# Reviewing a minibinder against a Duganella DUF6968 protein

The target is a DUF6968 domain-containing protein from Duganella.

Target sequence: MVAKLEYKKNMMKIDNPTVIATHDFIWYKNDGTTVPMQIMIGAPYRQDTDWACPCAIFGFEGRYADIMGISSIQALSLAISLVKERLRWMIETGEVLDLSQDGKHIGAEFIESLFGGR

Starting binder sequence: DRRYLAHFLYQVAEAFVEDNPEALENEELAEVVQDIFDLIEEIIDAPEEDEELYEQLKEKIEEFLELEPDDQQFQFVSHMLYG

Folding the sequences together gives this model.
């Protein structure tokens, strides 16, 4: 019998979020499979006195719990940060991503550029 | 603002519990995971970032990684919190 843990049940994931931004990648996994990936940012929405923002990396970790913030701007900014940093981590730990099946692998500089840096 | 790391780690911990019931028969590991849930809930509910809570979270993540050293998602959060 596994230990019974106590934790909150309701990390929010709104059904059918309004998608406001996406970007597609191809992930070449170490086992030789090719996986289409898509990052997604959803529209922030009001949750009680706070805001929540949907986000995902489909093909990798899928839909994340909606990210909370005290304003729609903060919730959006934090959700973008999660997606950006998880993509950077994939690159930094050796995962191979591509924009198309033409074999041009993307690096950290592309991730920074995609999110408005440099 | 590091709150997105807490949100991410919460769902990672949930997945770990769901995917590894046999590992949680180890009471030391189960206690560390419970402490992590408790700390994340305090971090998410806090009106402002509380550095002491993040220091405690870092310590618990290190305890988790001593028991599960190959967990890439916990390694990510650890890396982001100290960097």
């Amino acid at each position: 019998m596994v230990a019974k843990l106590e934790y909150k049940k309701n990390m929010m994931k709104i059904d059918n979020p309004t998608v406001i931004a996406t970007h597609d990648f191809i992930w070449y996994k170490n086992d030789g499979t090719t996986v289409p990936m898509q990052i997604m940012i959803g529209a922030p929405y009001r949750q009680d006195t706070d805001w929540a923002c949907p986000c995902a990396i489909f093909g990798f970790e899928g839909r994340y719990a909606d990210i909370m913030g005290i304003s729609s701007i903060q919730a959006l900014s934090l959700a973008i940060s999660l997606v950006k940093e998880r993509l950077r981590w994939m690159i930094e730990t050796g995962e191979v991503l591509d924009l198309s099946q033409d074999g041009k692998h993307i690096g950290a500089e592309f991730i920074e550029s995609l999110f408005g840096g440099r | 603002d590091r709150r997105y790391l807490a949100h991410f780690l919460y769902q990672v911990a949930e997945a770990f519990v769901e995917d590894n019931p046999e590992a949680l028969e180890n009471e030391e590991l189960a206690e560390v995971v419970q402490d992590i849930f408790d700390l994340i809930e305090e971090i998410i509910d806090a009106p402002e970032e509380d550095e002491e809570l993040y220091e405690q979270l870092k310590e618990k993540i290190e305890e988790f990684l001593e028991l599960e050293p190959d967990d890439q998602q916990f390694q990510f959060v650890s890396h982001m919190l100290y960097g």

Every effect comes from comparing predicted interfaces, so structures and outcomes alike are computed, not measured.

## Arg3 to Tyr

Replacing Arg3 with Tyr in the binder's first helix gives a design that is predicted to bind far worse. The arginine has no consistent partner on the target, and the tyrosine version cannot be placed reliably, so contacts do not explain the drop. The starting design remains the running best.

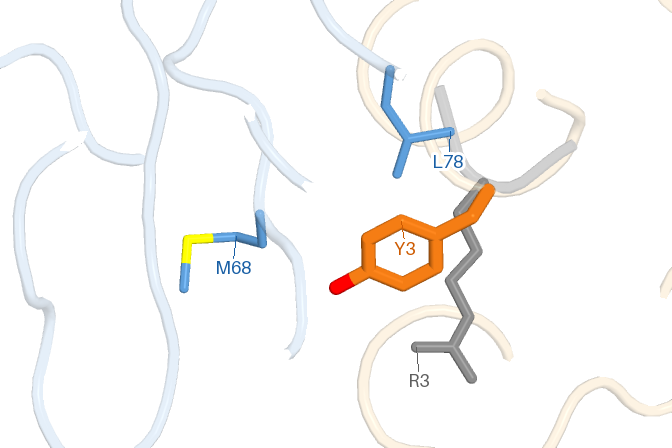
Arg3 to Tyr, overlaid on the earlier pose near target Met68 and Leu78, with the old side chain gray, the new one orange and target residues blue. Each close-up shows one of several predicted models, with close polar atoms joined by dashes; the text follows the consensus of the predictions, so the two can differ.

## His79 to Lys

With His79 changed to Lys in the binder's fifth helix, computed binding goes down. Both side chains rest against target Trp89, and lysine adds a salt bridge to target Glu92. Elsewhere, binder Val33 loses touch with target Leu5. A flat ring may suit the tryptophan better than a flexible, charged chain does, and His79 stays.

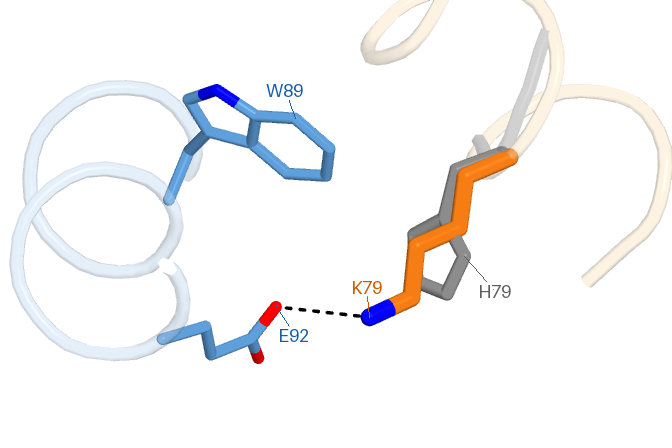
His79 to Lys, with target Trp89 and Glu92.

## Gln73 to Tyr

Gln73 to Tyr, also in the fifth helix, ranks far lower and is dropped. Glutamine forms a hydrogen bond with target Glu61, whereas the tyrosine design has no dependable predicted arrangement on the target. The bulky ring may not fit where the slimmer amide makes its bond.

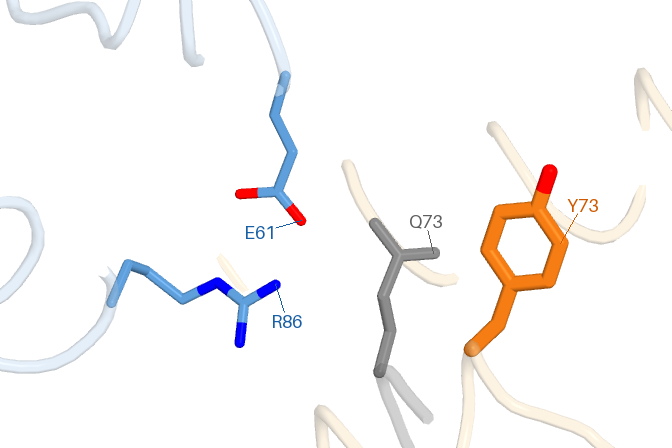
Gln73 to Tyr, overlaid on the earlier pose beside target Glu61 and Arg86.

## Ile44 to Leu

The design with Ile44 to Leu, in the binder's third helix, comes out ahead in the prediction and becomes the running best. Isoleucine lies against target Met11, while leucine has no consistent contact in this model. Binder Gln34 gains packing against target Leu5, and binder Pro21 leaves target Val2. Moving the side-chain branch away from the backbone generally favors a helix, which could help, but the contacts give no clear reason for the gain.

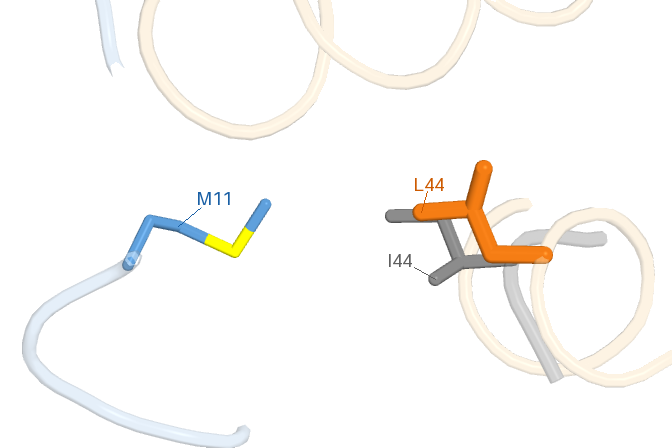
Ile44 to Leu, with target Met11.

## Phe76 to Glu

Computed binding falls sharply when Phe76, in the binder's fifth helix, becomes Glu. Phenylalanine lies across target Glu85, Arg86 and Trp89. Glutamate still touches Trp89 and forms a salt bridge with Arg86, but it brings negative charge close to target Glu61, which loses its hydrogen bond to binder Gln73. Repulsion and reduced packing probably outweigh the new ion pair, and the replacement is discarded.

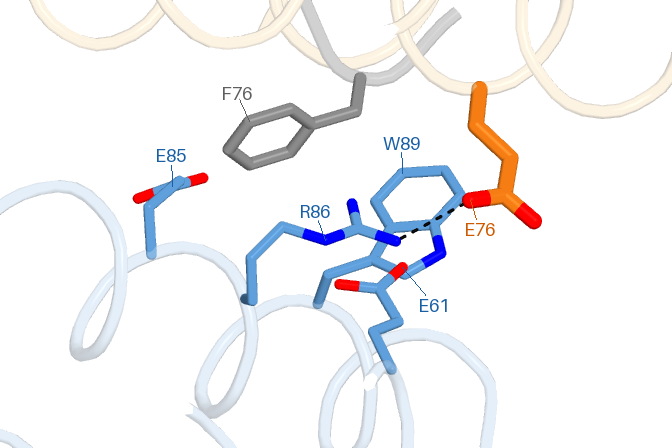
Phe76 to Glu, among target Glu61, Glu85, Arg86 and Trp89.

## Phe76 to Leu

Phe76 to Leu is predicted to bind far worse than the running best. No trustworthy placement emerges, so the fate of the ring's contacts with target Glu85, Arg86 and Trp89 is unknown. Since leucine is also nonpolar, hydrophobicity alone seems insufficient here. Phe76 is retained.

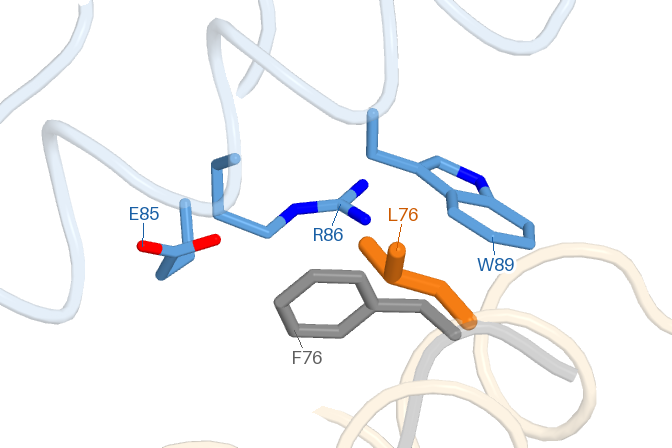
Phe76 to Leu, overlaid on the earlier pose with target Glu85, Arg86 and Trp89.

## His7 to Gln

Changing His7 to Gln in the binder's first helix makes the design rank higher. In the Leu44 design, histidine sits against target Ile67 and Met68 and hydrogen-bonds to the Met68 backbone. Glutamine does the same, while binder Glu27 picks up target Met1 and binder Phe8 loses target Glu61. The flexible amide may make the backbone bond with better geometry, though the contacts do not establish this. The running best now carries Gln7 and Leu44.

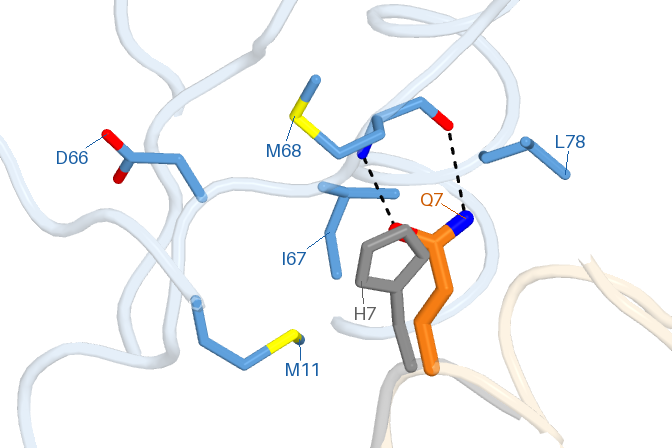
His7 to Gln, with target Met11, Asp66, Ile67, Met68 and Leu78.

## Phe76 to Ala

Phe76 to Ala comes out far behind in the prediction and is not kept. Alanine still touches target Trp89 but gives up the ring's contacts with target Glu85 and Arg86, and binder Asp1 separates from target Leu78. Together with the glutamate and leucine designs, this suggests that the site needs a broad aromatic surface.

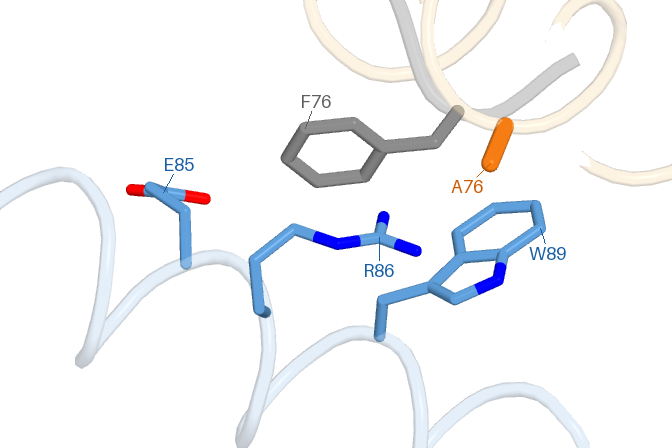
Phe76 to Ala, with target Glu85, Arg86 and Trp89.

## Gln75 to Asn

Shortening Gln75 to Asn in the binder's fifth helix leaves computed binding about level. Either amide only grazes target Trp89, which probably makes its length unimportant. Binder Glu41 gains a contact with target Lys9, and binder Glu27 loses target Met1. The running best is unchanged.

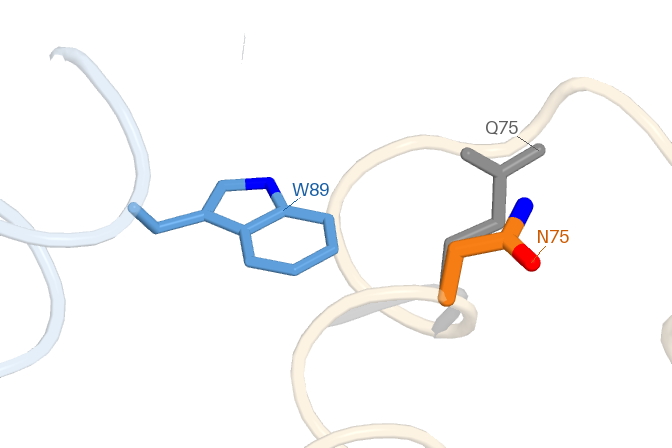
Gln75 to Asn, with target Trp89.

## Gln7 to Arg

The design with Gln7 to Arg ranks lower, so Gln7 stays. Arginine touches target Met11, Ala65 and Met68, but lacks glutamine's contact with target Ile67 and its bond to the Met68 backbone. New hydrogen bonds appear elsewhere, while binder Asp1 and Tyr4 lose target Leu78 and Ser81, respectively. The longer, charged chain appears to trade a well-placed bond for less useful contacts.

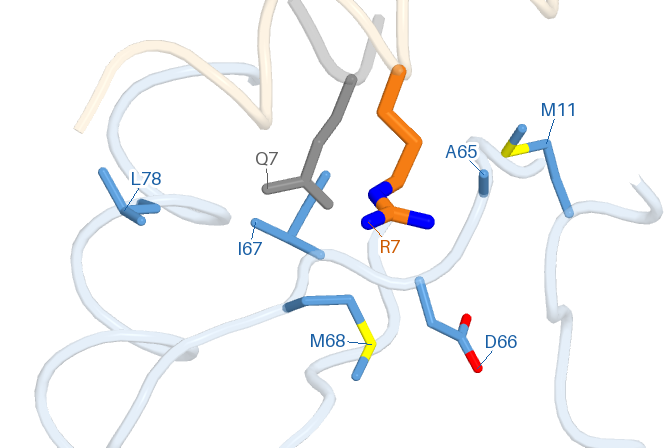
Gln7 to Arg, with target Met11, Ala65, Asp66, Ile67, Met68 and Leu78.

## Gln34 to Lys

Gln34 to Lys, in the binder's third helix, is predicted to bind worse and is set aside. Glutamine nestles against target Leu5 and Glu6 and hydrogen-bonds to the Glu6 backbone, whereas lysine finds no lasting partner.

The binder also shifts. Its Leu44 reaches target Tyr7, but its Tyr10 loses a bond to the target Lys8 backbone, and its Glu14 and Val17 part from target Tyr7 and Leu5, respectively. Gln34 may therefore help hold the target's N-terminal stretch along the binder.

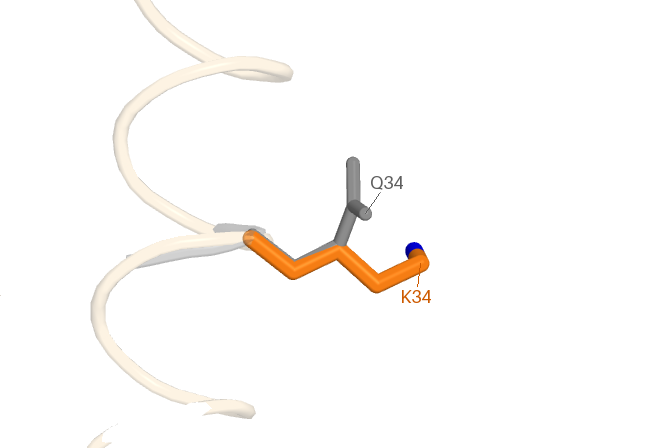
Gln34 to Lys, with the old binder overlaid on the new pose and no target residue near enough to draw.

## Gln11 to Met

With Gln11 replaced by Met in the binder's first helix, the design ranks about the same. Methionine preserves the packing against target Tyr64 and Ala65 but loses the hydrogen bond to the Ala65 backbone, and binder Phe8 regains target Glu61. Either that bond contributes little or nonpolar packing makes up for it. The running best keeps Gln11.

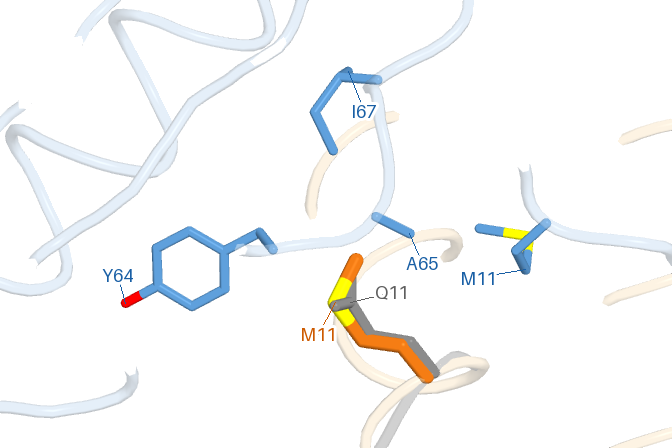
Binder Gln11 to Met, with target Met11, Tyr64, Ala65 and Ile67.

## Phe8 to Tyr

Phe8 to Tyr, in the same helix, comes out roughly even in the prediction and is not carried forward. Both rings contact target Tyr64, Leu82 and Arg86. Tyrosine also touches target Glu61 and hydrogen-bonds to both Glu61 and Arg86. These bonds may only repay the cost of taking polar groups out of water.

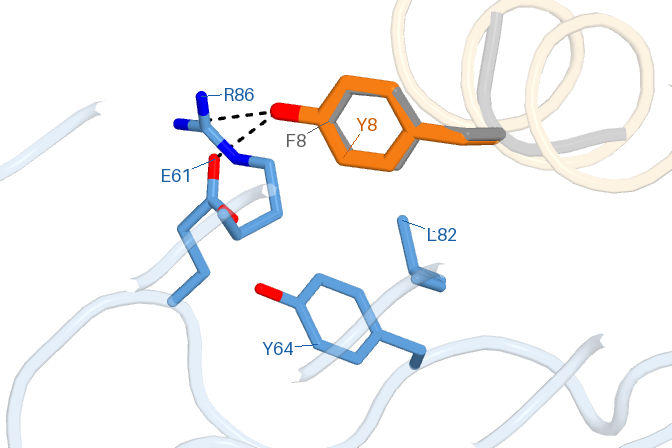
Phe8 to Tyr, with target Glu61, Tyr64, Leu82 and Arg86.

## Phe37 to Ile

Computed binding hardly moves when Phe37, in the binder's third helix, becomes Ile. The ring leans on target Tyr7, while isoleucine makes no persistent contact. Binder Tyr10 also loses its bond to the target Lys8 backbone, and binder Gln34 loses target Leu5. The contacts do not explain why these losses cost so little. Phe37 remains in the running best.

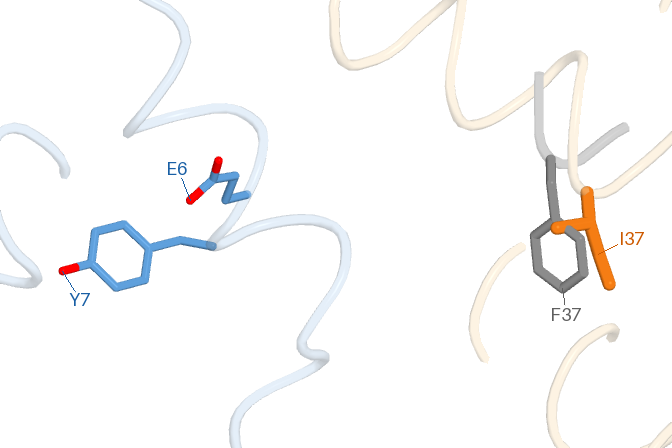
Phe37 to Ile, with target Glu6 and Tyr7.

## Gln7 to Lys

Replacing binder Gln7 with Lys puts the design far behind in the prediction, and glutamine is kept. Lysine may be unable to reproduce the amide's fit against target Ile67 and the Met68 backbone. Without a reliable model of this complex, the size of the drop remains unexplained.

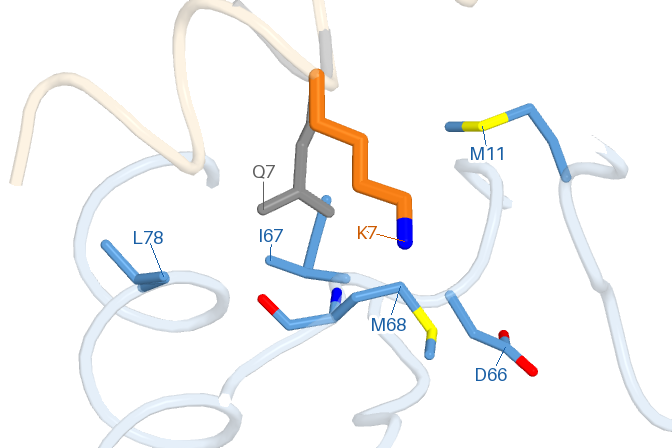
Gln7 to Lys, overlaid on the earlier pose with target Met11, Asp66, Ile67, Met68 and Leu78.

## Arg3 to His

Arg3 to His is predicted to bind about as well as the running best, which stays as it is. Arginine by now rests against target Leu78, and histidine only brushes it. That contact seems to matter little, although the earlier tyrosine design suggests that the position does not accept every side chain.

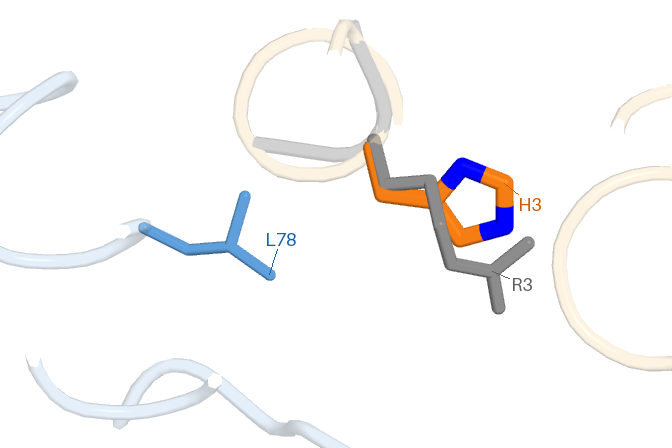
Arg3 to His, with target Leu78.

## Gln7 to Trp

Computed binding goes down with Gln7 to Trp, and the replacement is not adopted. Tryptophan keeps the packing against target Ile67 and Met68 and adds target Met11, but the hydrogen bond to the Met68 backbone disappears. As with arginine, extra bulk does not seem to make up for that bond. Binder Glu27 also loses target Met1, though this happens in several designs that rank level too.

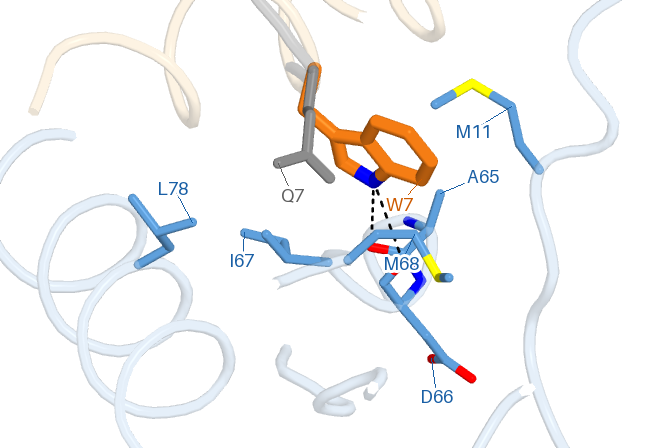
Gln7 to Trp, with target Met11, Ala65, Asp66, Ile67, Met68 and Leu78.

## His7 to Gln with Ile44 to Leu

The overall best design carries His7 to Gln and Ile44 to Leu. It ranks far higher than the starting design, and its interface is predicted with confidence.

Final binder sequence: DRRYLAQFLYQVAEAFVEDNPEALENEELAEVVQDIFDLIEEILDAPEEDEELYEQLKEKIEEFLELEPDDQQFQFVSHMLYG

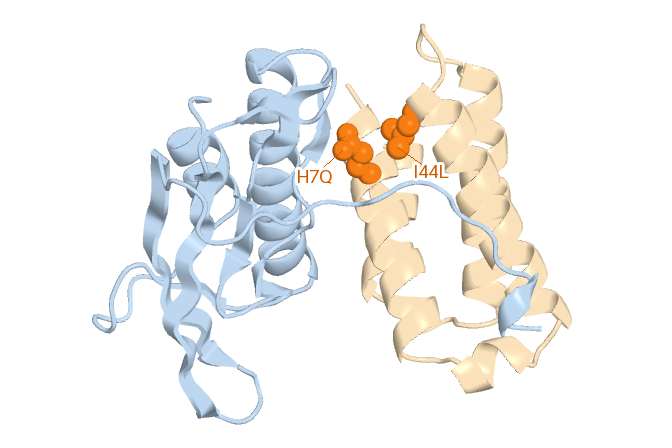
The whole final complex, with the target pale blue, the binder pale orange and binder Gln7 and Leu44 as orange spheres.

Along the binder's first helix, the predictions favor a neutral side chain at position 7 that can hydrogen-bond to the target Met68 backbone. Glutamine ranks above histidine, and arginine, tryptophan and especially lysine fall behind glutamine. Either phenylalanine or tyrosine serves at position 8, against target Tyr64, Leu82 and Arg86. Binder Tyr4 and Tyr10 also make broad modelled contacts, but neither is tested by replacement.

In the third helix, the predictions favor leucine over isoleucine at position 44, and glutamine at position 34, where it bonds to the target Glu6 backbone. In the fifth, they favor the Gln73 amide beside target Glu61, the Phe76 ring across target Glu85, Arg86 and Trp89, and His79 against that same tryptophan.

Binder positions 11, 37 and 75 each tolerate the one alternative tried, and position 3 tolerates histidine. The predictions argue against tyrosine at position 3 or 73, lysine at 34, a smaller nonpolar side chain at 76, and giving up the ring at 76 or 79 in exchange for a salt bridge.